# Fitting an antibody to a charged face of an RNA-binding domain

A surface rich in lysine, arginine, glutamate and amide side chains poses a chemical problem: water already suits these groups, and a binder must compensate for the water it displaces. Here an antibody Fv faced such a site on the S4 RNA-binding domain of tyrosine-tRNA ligase from Staphylococcus aureus. All structures and outcomes were predicted rather than measured, and real binding may differ.

Target sequence: TNIVEVLIETGISPSKRQAREDVNNGAIYINGERQQDVNYALAPEDKIDGEFTIIRRGKKKYFMVNYQ

Starting antibody: VH: EVQLVESGGGLVQPGGSLRLSCAASGFTFSDFYMNWVRQAPGKGLEWVGEIGTKSSGSTTHYAESVKGRFTISRDDSKNSLYLQMNSLKTEDTAVYYCARFPLYSDGSDDEDERKDPWGQGTTVTVSS VL: DIVMTQTPLSLSVTPGQPASISCKSSQSLRSKQGTNFLNWVLQKPGQSPQRLIYEASNRDSGVPDRFSGSGSGTDFTLKISRVEAEDVGVYYCMQSYDLPTFGQGTKLEIK

This is the structural model for those sequences.
Amino acid sequence: TNIVEVLIETGISPSKRQAREDVNNGAIYINGERQQDVNYALAPEDKIDGEFTIIRRGKKKYFMVNYQ
Amino acid sequence: EVQLVESGGGLVQPGGSLRLSCAASGFTFSDFYMNWVRQAPGKGLEWVGEIGTKSSGSTTHYAESVKGRFTISRDDSKNSLYLQMNSLKTEDTAVYYCARFPLYSDGSDDEDERKDPWGQGTTVTVSS
Amino acid sequence: DIVMTQTPLSLSVTPGQPASISCKSSQSLRSKQGTNFLNWVLQKPGQSPQRLIYEASNRDSGVPDRFSGSGSGTDFTLKISRVEAEDVGVYYCMQSYDLPTFGQGTKLEIK
Repeated sequence: TNIVEVLIETGISPSKRQAREDVNNGAIYINGERQQDVNYALAPEDKIDGEFTIIRRGKKKYFMVNYQ
Repeated sequence: EVQLVESGGGLVQPGGSLRLSCAASGFTFSDFYMNWVRQAPGKGLEWVGEIGTKSSGSTTHYAESVKGRFTISRDDSKNSLYLQMNSLKTEDTAVYYCARFPLYSDGSDDEDERKDPWGQGTTVTVSS
Repeated sequence: DIVMTQTPLSLSVTPGQPASISCKSSQSLRSKQGTNFLNWVLQKPGQSPQRLIYEASNRDSGVPDRFSGSGSGTDFTLKISRVEAEDVGVYYCMQSYDLPTFGQGTKLEIK
């Protein structure tokens, strides 16, 4: 699943245009690691216990993406 | 006061090149995506492309009709946006506008009070 | 690319009468939070374009309240409650959800 689509479907970014900016600007962290590739696809390794991913937008906004 | 002023338009033959400039003032230019939009005589508005901020890697995107022929760049130290047009075709004849299109409005009064400026346009004519 | 389709492409309106312009997008322009990334732009004769409405329904500063925008998702409407001579020009919808695209434009004339 592409990172931009994840940001849109979860509501972390409000539009595709903003999602690309958020990734390119270095504002997006996946399980604590910065992701700046707008073409990145979330891998099974990005799931904590196969159940969720923690995404941070900016300095303080944390989001839990559940796969249940 | 926010202003965008285009320049560099003129008459050029098919296959030629031309470089447009857009001088910005009245806002923090480096914080904004910048866009080129064109309008052929008697026709509607057509988005040409955009360039992102330096912090976003100055990423560019183009309309399919100009991809590979046009290049957008910016110089934040000069508050300037550029459009390099190569391999010009007669269908590139248009008034070219620079425009600031905000990425996101979160409903803040500060952002919502700013006008979304367009320049006055510069005319490019591609003709034999 | 998101395709924007406007109807009608031309309007001729008696002063004082209402006008309505429709804009339909090929995909939703609405965020999860409910924000619609749809703008209305007016180009008066001989002038540069200027934005009238942002986020589907918010008037820009200085835009008369006879202009109103509505709609969500893929269907949007611009209404002018009482058309005045200064309203002549071409109205465009523009989306900023993805790479920006414009509708074809609607020319408003006074008859």

Numbering runs sequentially along each chain. Each variant was built on the running best, initially the starting antibody.

## The heavy loops and the surroundings of target Arg17

The first substitution changed heavy glycine 57 to arginine, at a CDR-H2 position with no lasting target contact. With it, the antibody was expected to bind slightly more tightly, and the arginine was kept. It hydrogen-bonded to target Asn24 and the backbones of Asn24 and Gln36, and lay against Gln36. Its reach probably outweighed the loss of a hydrogen bond between heavy Ser55 and target Asn25.

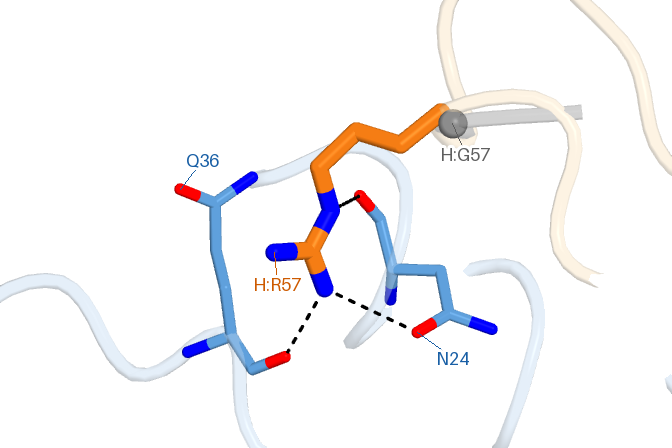
Heavy glycine 57 to arginine beside target Asn24 and Gln36, with the old residue gray, the new one orange and target residues blue. In every panel, a dashed line is a polar contact in that particular model; a bond that most other predictions lack is treated as absent in the text.

In CDR-H3, heavy leucine 103 to valine shortened a side chain that rested on target Arg17 and Glu21. Versus the running best, predicted binding was slightly worse, so leucine stayed. Valine kept both partners and added target Gln18, while heavy Tyr104 left target Pro14 and hydrogen-bonded to Gln18. These exchanges did not clearly explain the decline.

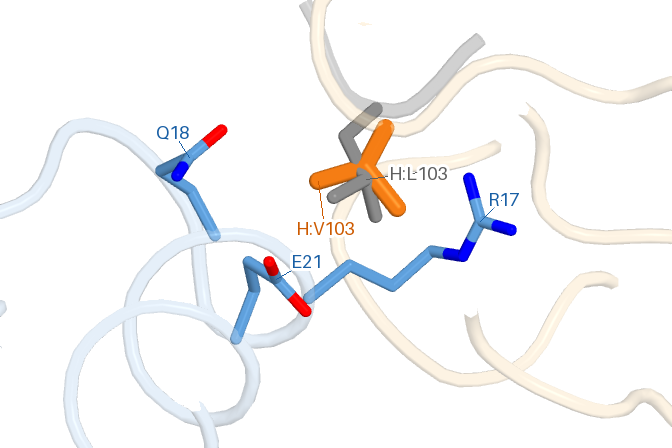
Heavy leucine 103 to valine, with target Arg17, Gln18 and Glu21.

Heavy leucine 103 to valine was then paired with light proline 100 to isoleucine, in CDR-L3. Both original residues touched target Arg17. Next to the running best, this variant was predicted to bind better, and both substitutions were carried forward. Valine again met target Arg17, Gln18 and Glu21, and isoleucine leaned on Arg17. Since valine alone had not helped, the isoleucine apparently made the difference, perhaps by fitting the arginine's hydrocarbon stem better.

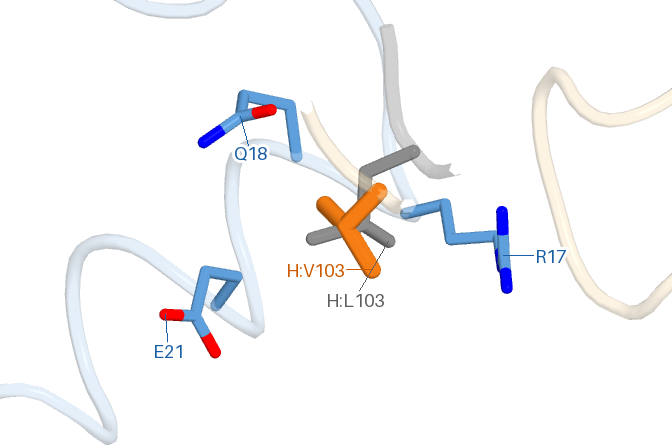
Target Arg17, Gln18 and Glu21 around heavy leucine 103 to valine.

## Around target Gln18 and Pro14

Heavy serine 55 to arginine came with heavy tyrosine 104 to asparagine. The serine had only grazed target Asn24 and Asn25, and the tyrosine target Gln18. With this pair, the antibody was expected to bind about as tightly, and neither was kept. Arginine settled against Asn25 and asparagine hydrogen-bonded to Gln18, but losses at target Asn24 and Arg17 may have cancelled any gain.

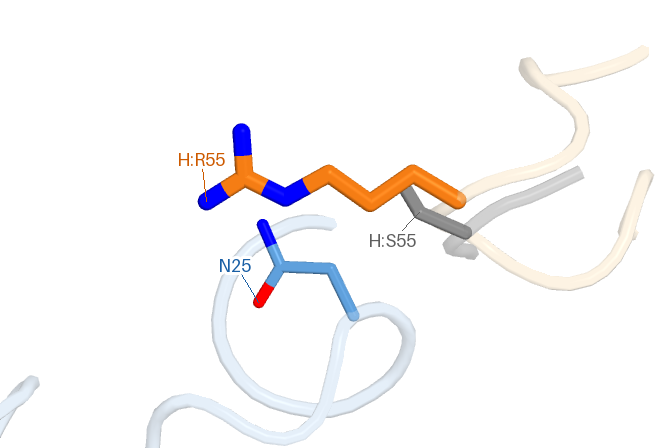
Heavy serine 55 to arginine, with target Asn25.

The next variant changed heavy threonine 53 to tyrosine and heavy tyrosine 104 to threonine, replacing residues that brushed target Glu21 and Gln18, respectively. Versus the running best, its modelled binding was worse, and it was dropped. Each new residue packed against that same partner, but heavy Ser56 and Arg57 lost contacts at target Asn24 and Gln36. A disturbed CDR-H2 was a plausible cause, though neither substitution was tested alone.

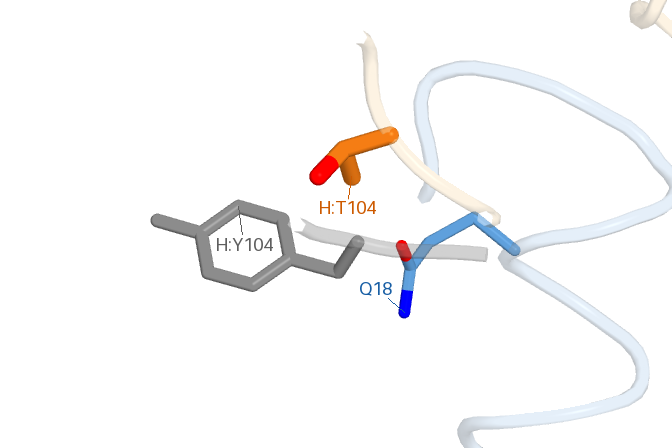
Heavy tyrosine 104 to threonine, with target Gln18.

Heavy tyrosine 104 to asparagine was also combined with light glutamine 33 to lysine. The tyrosine skimmed target Gln18, and the glutamine hydrogen-bonded to the backbone of target Gly11. Next to the running best, the variant was predicted to bind about equally well and was set aside. Asparagine lay against Gln18, while lysine found no lasting partner. A new salt bridge between heavy Asp106 and target Arg57 may have offset the lost bond.

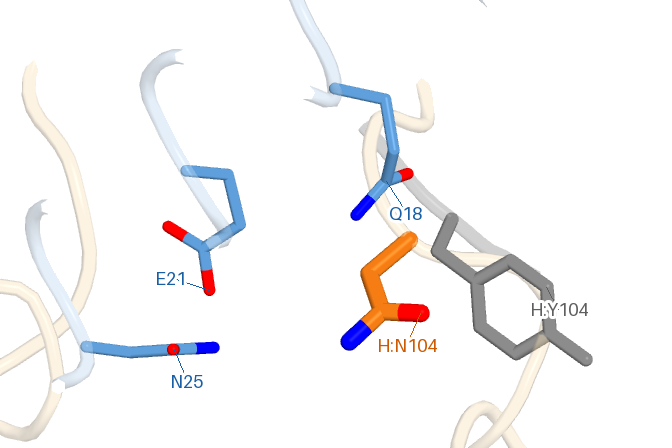
Heavy tyrosine 104 to asparagine, with target Gln18, Glu21 and Asn25.

Light tyrosine 97 to alanine removed a ring that covered target Ser15 and Lys16. With this substitution, the antibody was expected to bind less tightly, so tyrosine remained. Alanine preserved the backbone-to-backbone hydrogen bonds with target Lys16 and Arg17 but lost the packing, suggesting that the ring itself contributed.

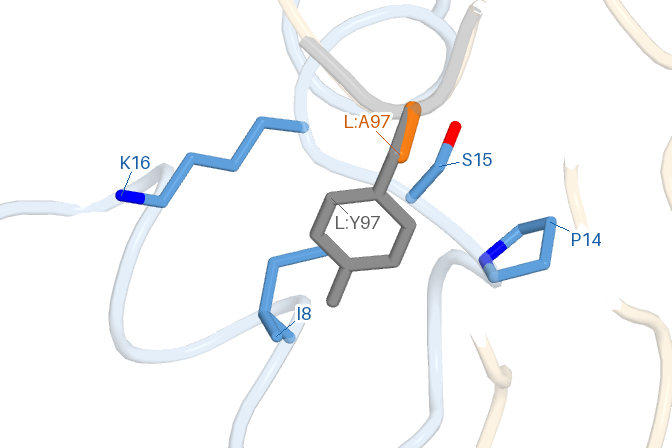
Light tyrosine 97 to alanine, with target Ile8, Pro14, Ser15 and Lys16.

Another variant joined heavy tyrosine 104 to asparagine with heavy aspartate 106 to glutamate. The tyrosine scarcely reached target Gln18, and the aspartate had no persistent contact. Versus the running best, predicted binding was better, and both were adopted. Asparagine also only grazed Gln18, whereas glutamate reached target Pro14. A longer acid may have suited this basic surface, but the gain could be assigned only to the pair.

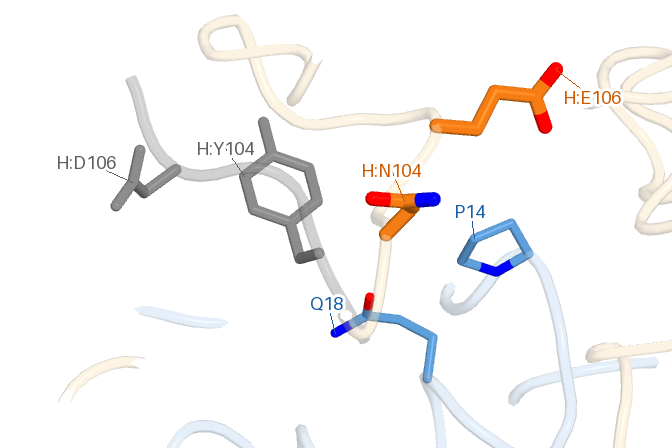
Heavy tyrosine 104 to asparagine and heavy aspartate 106 to glutamate, with target Pro14 and Gln18.

## Backbone contacts and the rim

Heavy serine 105 to histidine was tried with light arginine 30 to glutamine. The serine had a backbone hydrogen bond with target Gln18, while the arginine had no regular partner. Next to the running best, this variant was predicted to bind slightly better, and both substitutions stayed. Neither new residue engaged the target steadily, although heavy Ser56 gained a hydrogen bond to target Glu21. The benefit may have been indirect, through loop positioning or reduced positive charge.

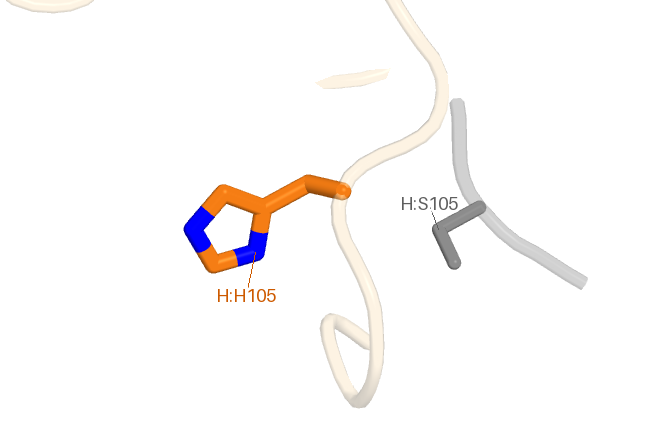
Heavy serine 105 to histidine, with the previous antibody laid onto the new pose and no target residue close enough to draw.

In CDR-H2, heavy glycine 52 to serine accompanied heavy serine 55 to arginine. Position 52 had no lasting contact, and position 55 lightly touched target Asn24 and Asn25. With both changes, the antibody was expected to bind about as tightly, so the running best stood. The new serine found no partner, and arginine again lay against Asn25, a contact that seemed to offer little in either pairing.

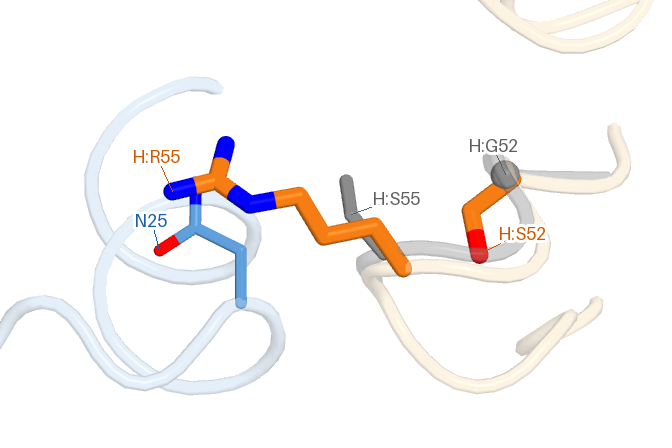
Heavy serine 55 to arginine and heavy glycine 52 to serine, with target Asn25.

Light glutamine 33 to lysine was then tested alone, replacing the amide bonded to the backbone of target Gly11. Versus the running best, computed binding was worse, and glutamine was retained. Lysine again made no stable contact. The missing bond, extra positive charge near a basic target, or both may have mattered, though the earlier pairing suggested that the cost depended on context.

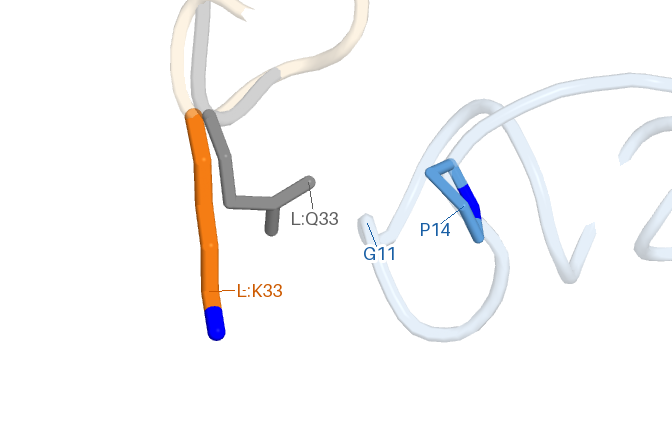
Light glutamine 33 to lysine, with target Gly11 and Pro14.

Heavy proline 102 to glycine came with heavy aspartate 110 to asparagine. The proline had a backbone hydrogen bond with target Arg17, and the aspartate had no steady partner. Next to the running best, the variant was modelled as binding about equally well and was not adopted. Glycine kept that bond, which presumably did not require the ring, and asparagine remained unengaged. Light Gln33 lost its bond to target Gly11 without an evident net penalty.

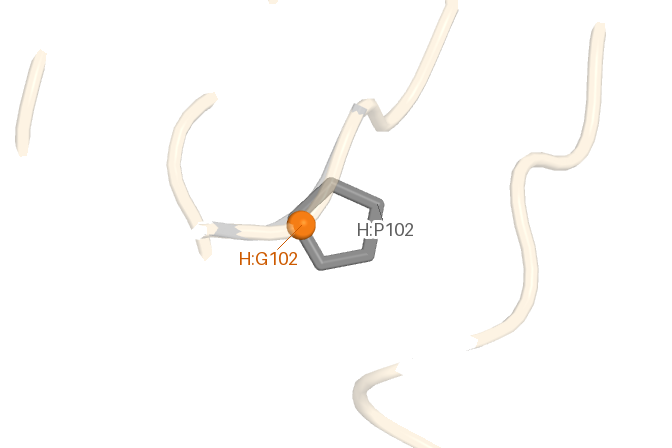
Heavy proline 102 to glycine, with no target residue near enough to show.

## Along the target helix from Lys16 to Glu21

Light isoleucine 100 to glutamate put an acid at a position that by then only brushed target Arg17. With it, the antibody was expected to bind far less tightly, and isoleucine stayed. The complex could not be modelled reliably, so no contacts explained the result. One possibility was that the carboxylate lost its water without reaching a geometry suitable for a salt bridge.

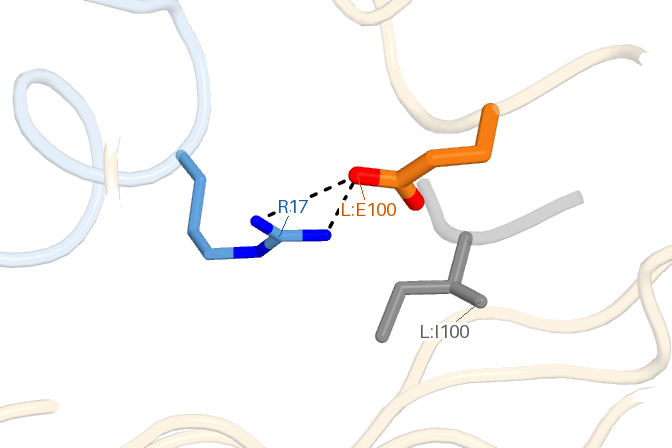
Light isoleucine 100 to glutamate, with target Arg17.

Heavy asparagine 35 to leucine was combined with light tyrosine 97 to tryptophan. The asparagine grazed target Arg17, and the tyrosine covered target Ser15 and Lys16. Versus the running best, predicted binding was about equal, and neither was taken forward. Leucine remained marginal, while tryptophan kept the tyrosine's contacts and added target Ile8. Losses between target Glu21 and heavy Tyr33 and Ser56 may have balanced the wider coverage.

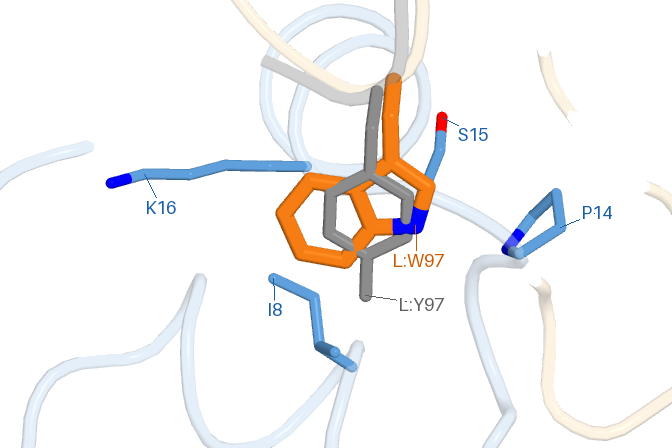
Light tyrosine 97 to tryptophan, with target Ile8, Pro14, Ser15 and Lys16.

Heavy glutamate 50 to aspartate shortened the salt-bridge partner of target Arg17, while heavy valine 103 to lysine replaced the residue nestled against target Arg17, Gln18 and Glu21. Next to the running best, this variant was predicted to bind worse and was discarded. The salt bridge vanished, lysine made only glancing contacts, and Glu21 lost its hydrogen bonds to heavy Tyr33 and Ser56. Either an acid too short or a positive charge beside Arg17 could have been responsible.

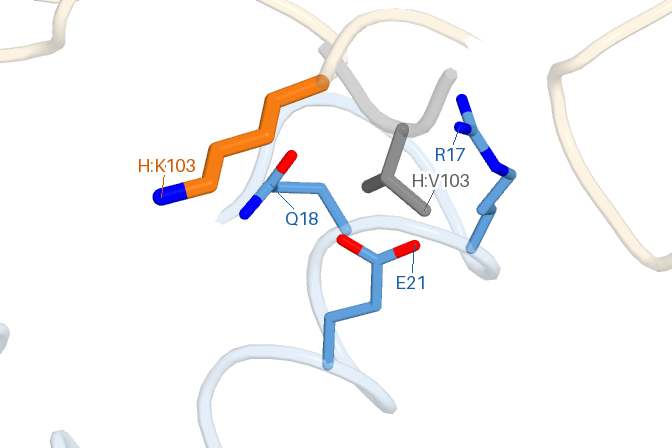
Heavy valine 103 to lysine, with target Arg17, Gln18 and Glu21.

Heavy valine 103 to leucine, on that same patch, was paired with light glutamine 33 to glutamate, at the contact with target Gly11. With these substitutions, the antibody was expected to bind about as tightly, and the running best was unchanged. Leucine kept the valine's partners, while glutamate lost the Gly11 bond. Both branched hydrocarbons apparently fitted, and that bond again seemed dispensable in some settings.

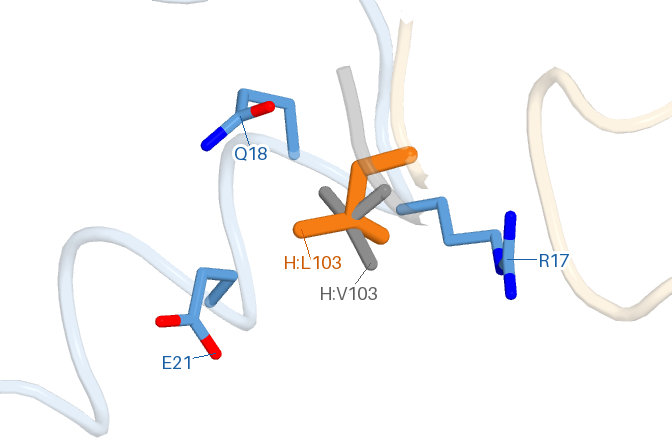
Heavy valine 103 to leucine, with target Arg17, Gln18 and Glu21.

Heavy tyrosine 33 to aspartate came with heavy glutamate 106 to serine. The tyrosine lay against target Glu21 and hydrogen-bonded to it, and the glutamate by then formed a salt bridge with target Arg57. Versus the running best, predicted binding was far worse, and both were rejected. No dependable structure emerged. Repulsion from Glu21, lost ring packing and the removed salt bridge were all plausible causes that could not be separated.

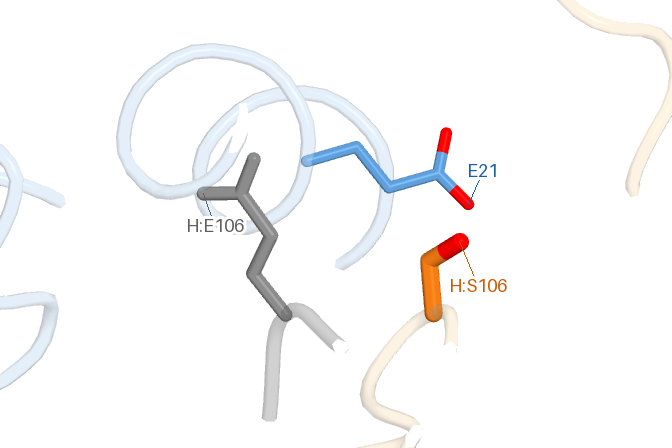
Heavy glutamate 106 to serine, with target Glu21 and the previous antibody laid onto the new pose.

## The interface as a whole

The overall best design carried heavy Arg57, Val103, Asn104, His105 and Glu106, with light Gln30 and Ile100. It was predicted to bind far better than the starting antibody, with moderate confidence in its modelled interface.

Its sequence: VH: EVQLVESGGGLVQPGGSLRLSCAASGFTFSDFYMNWVRQAPGKGLEWVGEIGTKSSRSTTHYAESVKGRFTISRDDSKNSLYLQMNSLKTEDTAVYYCARFPVNHEGSDDEDERKDPWGQGTTVTVSS VL: DIVMTQTPLSLSVTPGQPASISCKSSQSLQSKQGTNFLNWVLQKPGQSPQRLIYEASNRDSGVPDRFSGSGSGTDFTLKISRVEAEDVGVYYCMQSYDLITFGQGTKLEIK

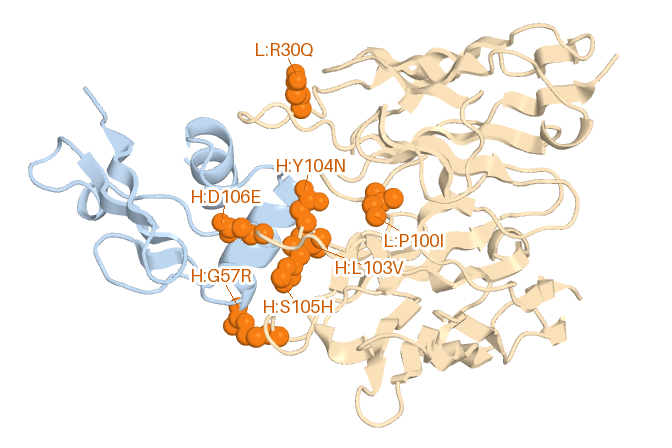
The whole final complex, with the target pale blue, the antibody pale orange and side chains that differ from the start as orange spheres.

The predictions favored a binder built around target Arg17 and Glu21. Arg17 was met by a long acid at heavy 50 and backbone hydrogen bonds from heavy 101 and 102, with valine or leucine at heavy 103 and isoleucine nearby at light 100. Glu21 took hydrogen bonds from heavy Tyr33 and Ser56. An aromatic ring at light 97 covered target Ser15 and Lys16, while light Asp98 paired with target Arg20.

At the edges, the favored design used long polar side chains: heavy Arg57 reached target Gln36, heavy Glu106 reached target Arg57, and light Gln33 reached target Gly11. The predictions argued against glutamate at light 100, alanine at light 97 and, on its own, lysine at light 33. From paired substitutions only, they also discouraged a shorter acid at heavy 50 with lysine at heavy 103, and an acid at heavy 33 with serine at heavy 106. Even on this charged surface, they favored uncharged packing around the central helix, with charges placed where they could reach a partner.